# Mutations in an antibody Fv directed at the putative regulatory protein E7454_04635

This site on the putative regulatory protein E7454_04635, from Eubacteriales, poses a mixed chemical problem: its loops place aromatic rings beside glycines, with charged side chains nearby. A binder must accommodate nonpolar surface, backbone polar groups and charges together. All structures and outcomes here are model predictions that have not been verified by measurement.

Target sequence: MKLMNIGFGSMIAASRLLAIVTPDSAPIKRLVQEARDRGMLIDASYGHKTKTVLLMDTDHIILSAVAPETLSARWTEGQEGEE

Starting Fv: VH: QVQLQQSGPELVRPGASVKISCKASGYTFTYSEMNWVKQRPGQGLEWIGWIEPEDSDTKYNEKFKGKATLTVDKSSSTAFMQLSSLTSEDSAVYFCATFEDEPFKYWGQGTTVTVSS VL: DIVMTQAAFSNPVTLGTSASISCRSSKSLTDSFGNTMLYWYLQRPGQSPQLLIYRASNRHSGVPDRFSGSGSGTDFALRISRVEAEDVGVYYCGQFLEMPMTFGTGTKLELK

This is the structural model for those sequences.
């Protein structure tokens, strides 16, 4: 299992990540709020600007302060290690 | 390589304002927040606030609300901090510092502001 | 706000011996993921601070292995084995668990 750093030493399993999206659109904002209301939101931004919303295959939503481009590159590296 | 180049030293009068700059290179400016830190002798380091260059969103240490104003110019990859209503308590070295995976990973060289009566 | 406490001076050290710098927080720095949000920076004379240790015990890239961080909860230490002249400066601990981010007042490492 390859771990993916999402900032501040927080790690996720790269194989459990479904999507990397930004927090700007109304549909994503609704998903974040719904996850918060259901106890499925993990805020890993530590008071910094949320730049990325991570959709997990467990229905968790994770907020990260790391740029989506940076996380995308890490995701590609993690997937290569699982081949 | 990441570099943060700050503007030169400032000598200013009480009650005036000053605006200092921090030009970033070696990374994509809009990928990371820019932080500002104050250093006075004997008082160590104080975090002032951060600004997100993509949308100019900010968060300030409550101690510096009303004193510091953070802005950016995305086209020049430059962050700015304006200090208003200067007093002798504002005489310090001011650093910009950026985030990647960890806070304050890269620092500017510092800008000395001296407020003299 | 979380208060970070450091002594202003370490005990003076002889080149090649070890030094230890202490830092205490007013509140546990362990986050809900088990990470300890404690950081060490070195400011050499005339320079800006530089990152040495992130999350209590991890050396930043390019930092010699004679630097090591330890501790958890509220009590932390930075150890420098085989002190070199380039290690002279002020060492700051900082906590980044909660806003506002806060630092200790710094500990000056001096040679005998």
């Amino acid at each position: 299992m390859k771990l993916m750093n999402i900032g501040f030493g927080s790690m996720i399993a790269a194989s459990r990540l479904l999507a990397i999206v930004t927090p700007d659109s109304a549909p994503i904002k609704r998903l974040v709020q719904e996850a918060r209301d259901r106890g499925m939101l993990i805020d890993a931004s530590y008071g910094h600007k949320t730049k990325t919303v991570l959709l997990m295959d467990t229905d968790h939503i994770i907020l990260s302060a790391v740029a989506p481009e940076t996380l995308s590159a890490r995701w590609t590296e993690g997937q290569e290690g699982e081949e | 390589q990441v570099q943060l180049q700050q503007s030169g030293p400032e000598l200013v009068r009480p009650g005036a304002s000053v605006k200092i700059s921090c030009k970033a290179s070696g990374y994509t400016f809009t990928y990371s927040e820019m932080n500002w830190v104050k250093q006075r002798p004997g008082q160590g380091l104080e975090w002032i606030g951060w600004i997100e260059p993509e949308d100019s969103d900010t968060k300030y240490n409550e101690k510096f609300k009303g004193k510091a104003t953070l802005t950016v110019d995305k086209s020049s990859s430059t962050a700015f901090m304006q200090l208003s209503s200067l007093t002798s308590e504002d005489s310090a070295v001011y650093f910009c510092a950026t985030f990647e995976d960890e806070p304050f990973k890269y620092w500017g060289q510092g800008t000395t502001v001296t407020v003299s009566s | 706000d979380i208060v970070m406490t450091q002594a202003a001076f370490s005990n003076p050290v002889t080149l090649g011996t070890s030094a230890s710098i202490s830092c205490r927080s007013s509140k546990s720095l362990t986050d809900s993921f088990g990470n300890t949000m404690l950081y060490w920076y070195l400011q050499r004379p005339g320079q800006s601070p530089q990152l040495l240790i992130y999350r209590a015990s991890n050396r930043h890239s390019g930092v010699p292995d004679r630097f090591s961080g330890s501790g958890s909860g509220t009590d932390f230490a930075l150890r420098i084995s085989r002190v070199e002249a380039e290690d002279v400066g002020v060492y700051y601990c900082g906590q980044f668990l909660e806003m506002p981010m806060t630092f200790g007042t710094g500990t000056k490492l001096e040679l005998k």

HC and LC mark residues of the binder's heavy and light chains; residues without either prefix belong to the target. Numbering is sequential along each chain.

(1) The variant HC E33Q + HC E102M + LC M37L has greatly increased predicted affinity relative to the starting design. HC E102 only grazes target F8 and G9, whereas methionine packs against both, plausibly suiting this uncharged loop better than a carboxylate. HC Q33 keeps the hydrogen bond to H48, and LC L37 keeps the packing on F8 and Y46. No single mutation can be credited, and all three pass into the running best.

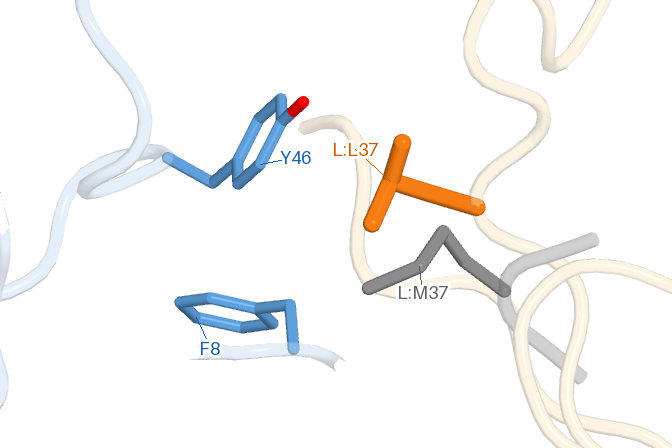
LC M37L is shown with the old side chain in gray, the new one in orange, and target F8 and Y46 in blue. In every panel, a dashed line is a polar contact in that particular model; the text follows the consensus of the predictions, so the two can differ.

(2) With HC Y31L + LC Y39R, the binder is predicted to bind far more weakly than the running best. HC L31 preserves the tyrosine's contacts with K51, A67 and E69. LC Y39 packs against F8 and hydrogen-bonds to its backbone, but arginine only brushes it, making that mutation the likelier cause.

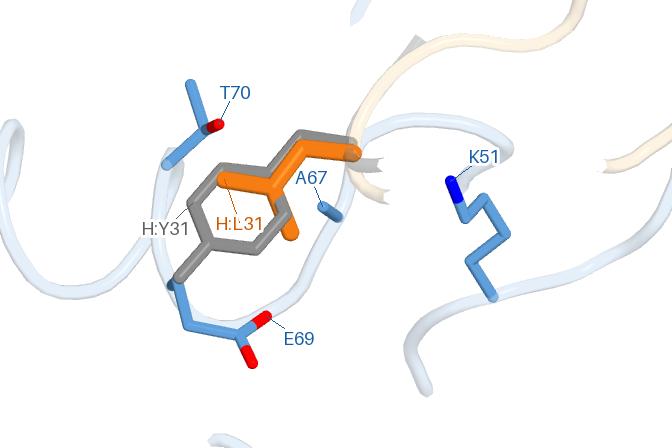
HC Y31L is shown with target K51, A67, E69 and T70.

(3) The binder bearing HC E52K + LC Y39D + LC L97M is expected to engage the target far less tightly than the running best. The model finds no reliable pose, so only the old contacts offer clues. Lysine replaces the HC E52 salt bridge to K51 with potential repulsion, and aspartate removes the LC Y39 ring from F8. The effect on LC L97's partner, Y46, is unknown.

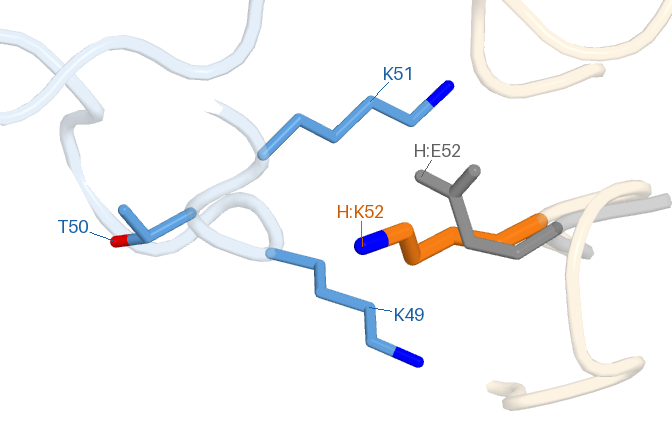
HC E52K is laid onto the earlier design's pose, with target K49, T50 and K51.

(4) HC Q33S + LC R55K + LC M101F greatly weakens modelled binding. HC S33 still hydrogen-bonds to H48 but no longer packs against it. LC K55 stays against G9 without arginine's hydrogen bond to that backbone, while LC F101 contacts H48 as methionine does. Several small losses may add up.

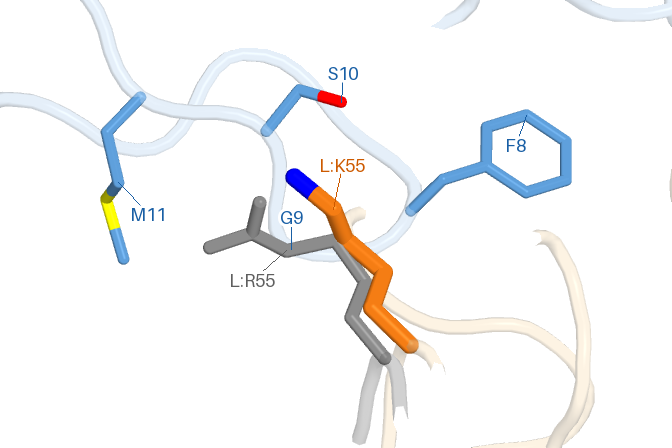
LC R55K is shown with target F8, G9, S10 and M11.

(5) Introduced together, HC Y31L + LC L97I give an improved predicted affinity, and both are carried forward. HC L31 packs against A67 and E69 but loses the backbone hydrogen bond to K51, and LC I97 retains contact with Y46. The gain may be indirect: HC E100 acquires a hydrogen bond to T70, and HC K105 no longer lies near the like-charged R74. Tolerance of HC Y31L here further implicates LC Y39R in variant 2.

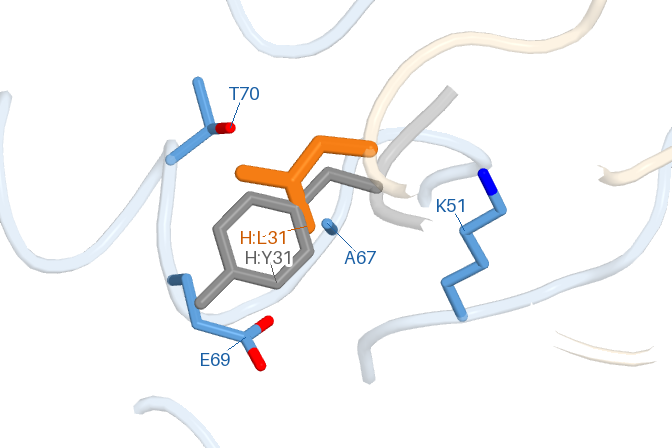
HC Y31L is shown beside target K51, A67, E69 and T70.

(6) The HC D101E + LC Y54F + LC I97S change seems to hurt predicted binding badly. In CDR-H3, HC D101 forms a salt bridge with R74, hydrogen bonds to N5, and backbone hydrogen bonds with F8 and G9. The longer glutamate keeps these except for the bonds to N5. LC S97 loses Y46, while the framework residue LC F54 still covers G9. Either loss could contribute.

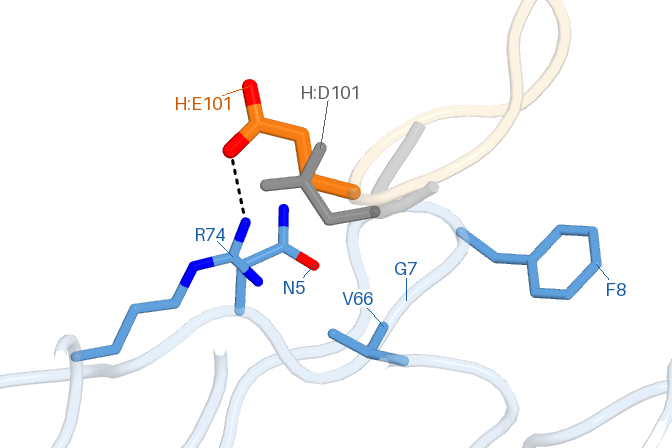
HC D101E is shown with target N5, F8 and R74.

(7) The variant HC D57Y + HC D101W + LC F96W has sharply decreased computed affinity relative to the running best. No dependable pose emerges. HC D57 has little contact with K49 to lose, so the likelier causes are removal of the HC D101 charge facing R74 or crowding where LC F96 meets F8.

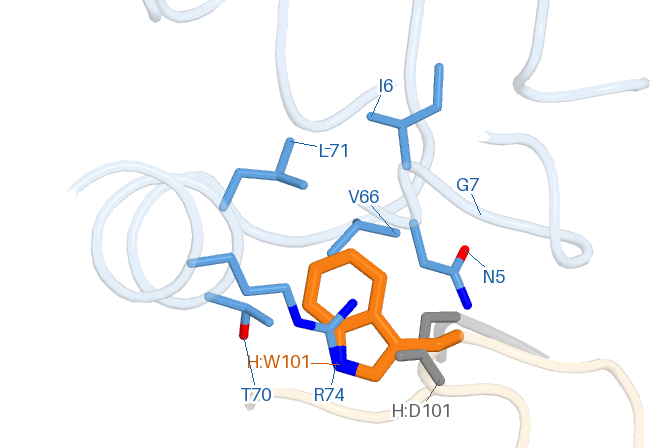
HC D101W is laid onto the earlier design's pose, with target N5, T70 and R74.

(8) With LC F33M + LC R55S, the binder is predicted to bind more weakly than the running best. LC M33 keeps the contact with I42. LC S55 hydrogen-bonds to the backbone of F8 instead of G9 and lacks arginine's packing on G9 and S10, suggesting that reach matters here. The HC E100 bond to T70 also disappears.

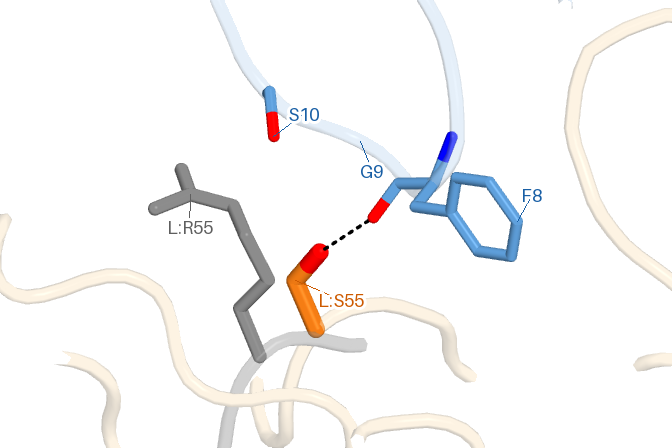
LC R55S is shown with target F8, G9 and S10.

(9) The binder bearing HC M102H + LC M99Q engages the target less tightly in the model than the running best does. HC H102 packs against F8 in place of G9. LC M99 lies against G47 and H48, but the more polar glutamine only skims H48. HC Q33 and HC W50 also lose contacts with H48, so a looser hold on that histidine may be responsible.

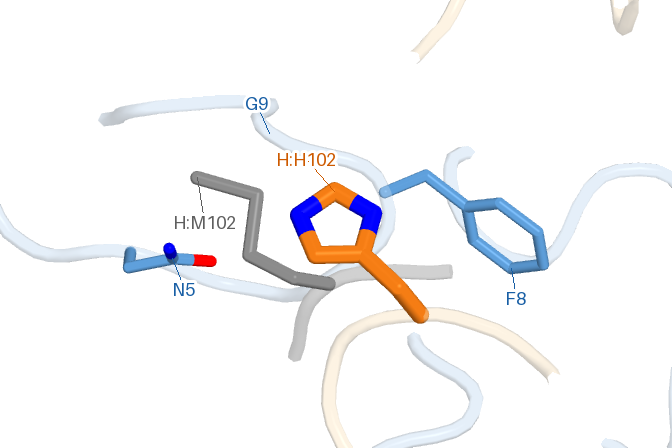
HC M102H is shown with target N5, F8 and G9.

(10) HC L31Q + HC D101W greatly weakens predicted binding. HC Q31 exchanges packing on A67 and E69 for a backbone hydrogen bond to K51. HC W101 rests against T70 and R74, but the salt bridge and the bonds to N5, F8 and G9 are gone, and the pose shifts. Added bulk apparently cannot replace this polar network.

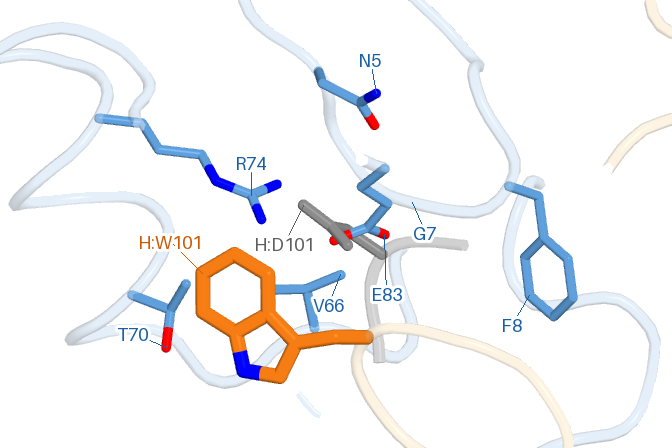
HC D101W is shown with target N5, F8, T70 and R74.

(11) Introduced together, HC D101N + LC I97A give a severely compromised computed affinity. Asparagine resembles aspartate in shape and keeps the backbone bonds with F8 and G9, but it offers R74 only a neutral hydrogen bond and loses those to N5. LC A97 scarcely reaches Y46. The effects of lost charge and lost packing cannot be separated.

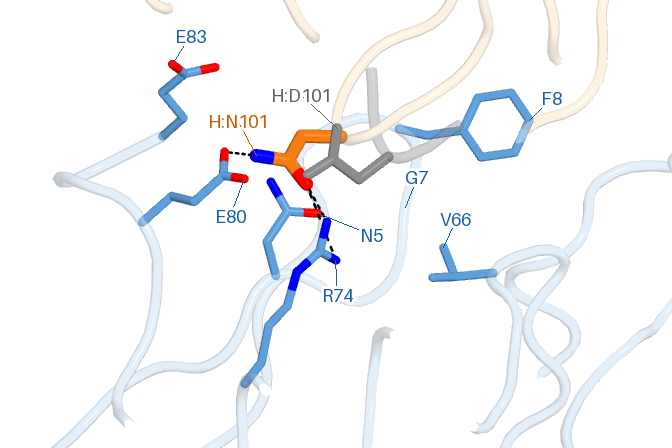
HC D101N is shown with target N5, F8 and R74.

(12) The HC M102E + LC F33N change seems to hurt modelled binding considerably. Returning HC M102 to glutamate gives up the packing on G9, and LC N33 leaves I42 without the phenylalanine's contact. Both put polar groups where nonpolar side chains meet the target, which probably makes burial more costly.

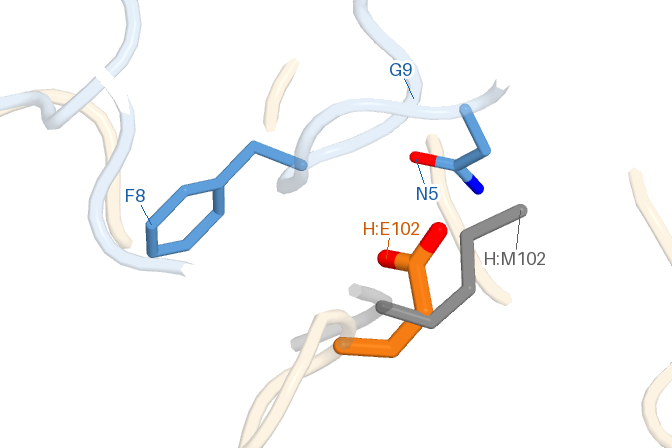
HC M102E is shown with target N5, F8 and G9.

(13) The variant HC D101N + LC I97V has greatly decreased predicted affinity relative to the running best. Here HC N101 loses the whole aspartate network and makes only glancing contacts, including with R74. LC V97, just one carbon smaller than isoleucine, hardly meets Y46. The result echoes variant 11, again without isolating either position.

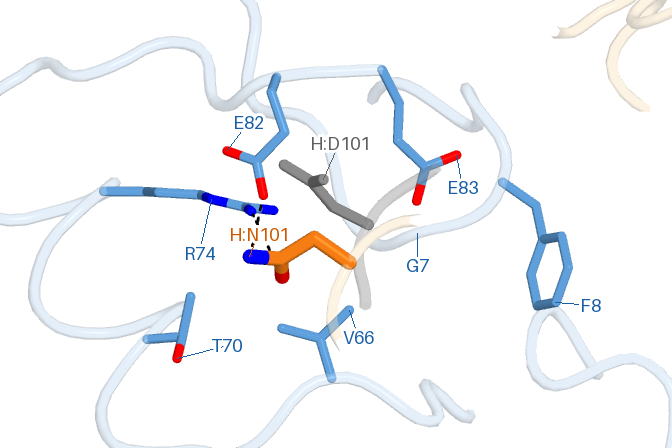
HC D101N is shown with target F8, T70, R74 and E83.

(14) With LC L37S + LC Y39K, the binder is expected to bind far more weakly than the running best. LC S37 loses leucine's packing on F8 and Y46. LC K39 keeps the hydrogen bond to the F8 backbone but not tyrosine's packing, suggesting that this bond is insufficient without nonpolar cover for the target's rings.

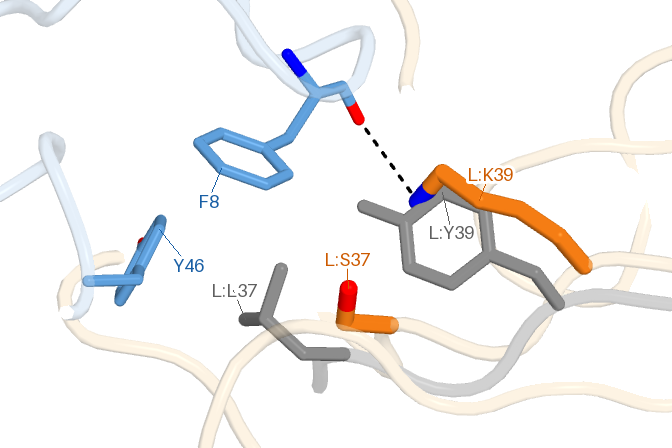
LC L37S + LC Y39K are shown with target F8 and Y46.

(15) The binder bearing HC M102A + LC F33V is predicted to engage the target far less tightly than the running best. HC A102 loses G9 and only brushes F8, while LC V33 still contacts I42. Neighbouring HC D101 also loses a hydrogen bond to N5 and its packing on R74, so shortening the methionine may unsettle CDR-H3.

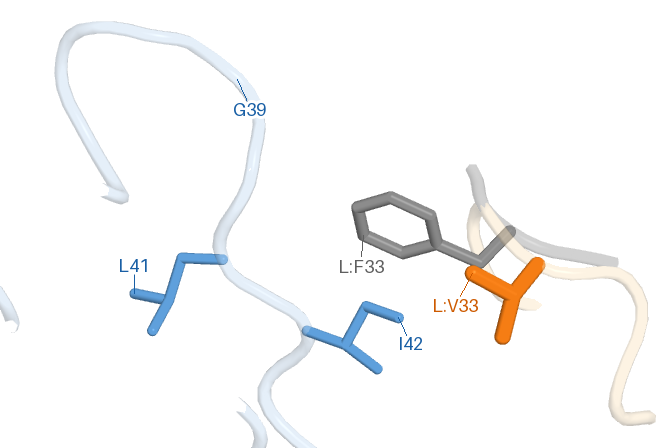
LC F33V is shown with target G39, L41 and I42.

(16) HC F99Y + LC Y54E greatly weakens computed binding. HC Y99 stays against F8 but trades H48 for A65. LC E54 loses the ring's packing on G9, a surface that offers a carboxylate no countercharge. HC D101 also releases N5, which may add to the cost.

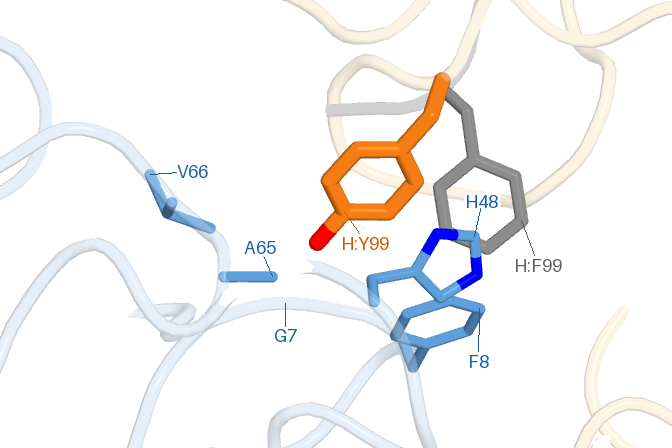
HC F99Y is shown with target F8, H48 and A65.

(17) Introduced together, HC S32G + LC F96M give an improved predicted affinity, and both are kept. HC S32 has no stable target contact and glycine only grazes K51, while LC M96 packs against F8 as phenylalanine does, so direct contacts explain little. Glycine may let CDR-H1 settle differently: HC T30 gains a backbone hydrogen bond to K51, and HC Q33 trades its hydrogen bond to H48 for packing there and a bond to the K49 backbone. Hydrogen bonds from HC E100 to T70 and from the HC D101 backbone to N5 are lost.

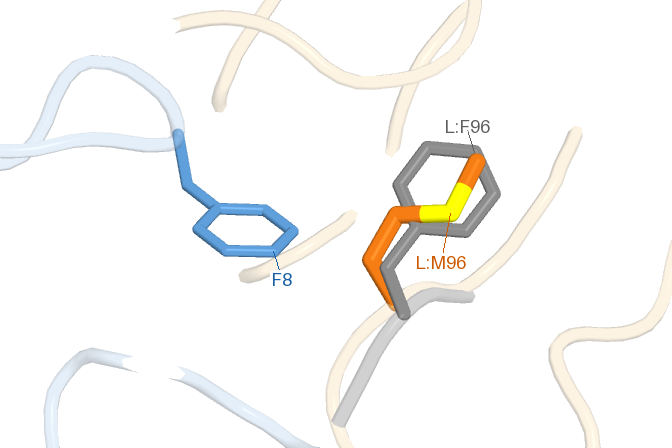
LC F96M is shown with target F8.

Variant 17 is the overall best, with a confidently modelled interface and far better predicted binding than the start. It carries HC Y31L + HC S32G + HC E33Q + HC E102M + LC M37L + LC F96M + LC L97I.

Final Fv: VH: QVQLQQSGPELVRPGASVKISCKASGYTFTLGQMNWVKQRPGQGLEWIGWIEPEDSDTKYNEKFKGKATLTVDKSSSTAFMQLSSLTSEDSAVYFCATFEDMPFKYWGQGTTVTVSS VL: DIVMTQAAFSNPVTLGTSASISCRSSKSLTDSFGNTLLYWYLQRPGQSPQLLIYRASNRHSGVPDRFSGSGSGTDFALRISRVEAEDVGVYYCGQMIEMPMTFGTGTKLELK

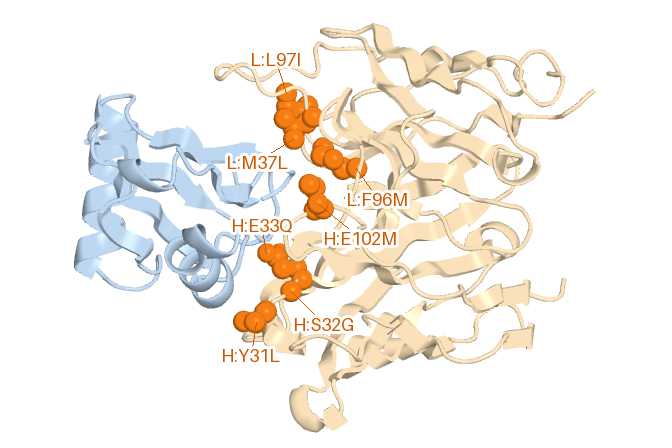
The final complex is shown with the target in pale blue, the binder in pale orange, and side chains that differ from the start as orange spheres.

Because every variant combines mutations, preferences at single positions remain inferences. The predictions favor a nonpolar enclosure for target F8 and G9, built from HC F99, HC M102, HC P103, LC L37, LC Y54 and LC M96, with LC Y39 and LC R55 hydrogen-bonding to the loop's backbone. They also favor substantial hydrophobic side chains around it: HC L31 at A67, LC F33 at I42, and LC M99 and LC M101 at H48, beside a neutral HC Q33. Acidic residues suit positions that face a positive charge, with HC D101 at R74, HC E52 at K51, and HC D55 and HC D57 at K49.

The predictions disfavor every tested variant that replaces HC D101, even with glutamate or asparagine. They likewise argue against reversing the charge of HC E52, placing a charge at HC 102, LC 39 or LC 54, and shrinking LC L37 or LC I97 away from the target's aromatic rings.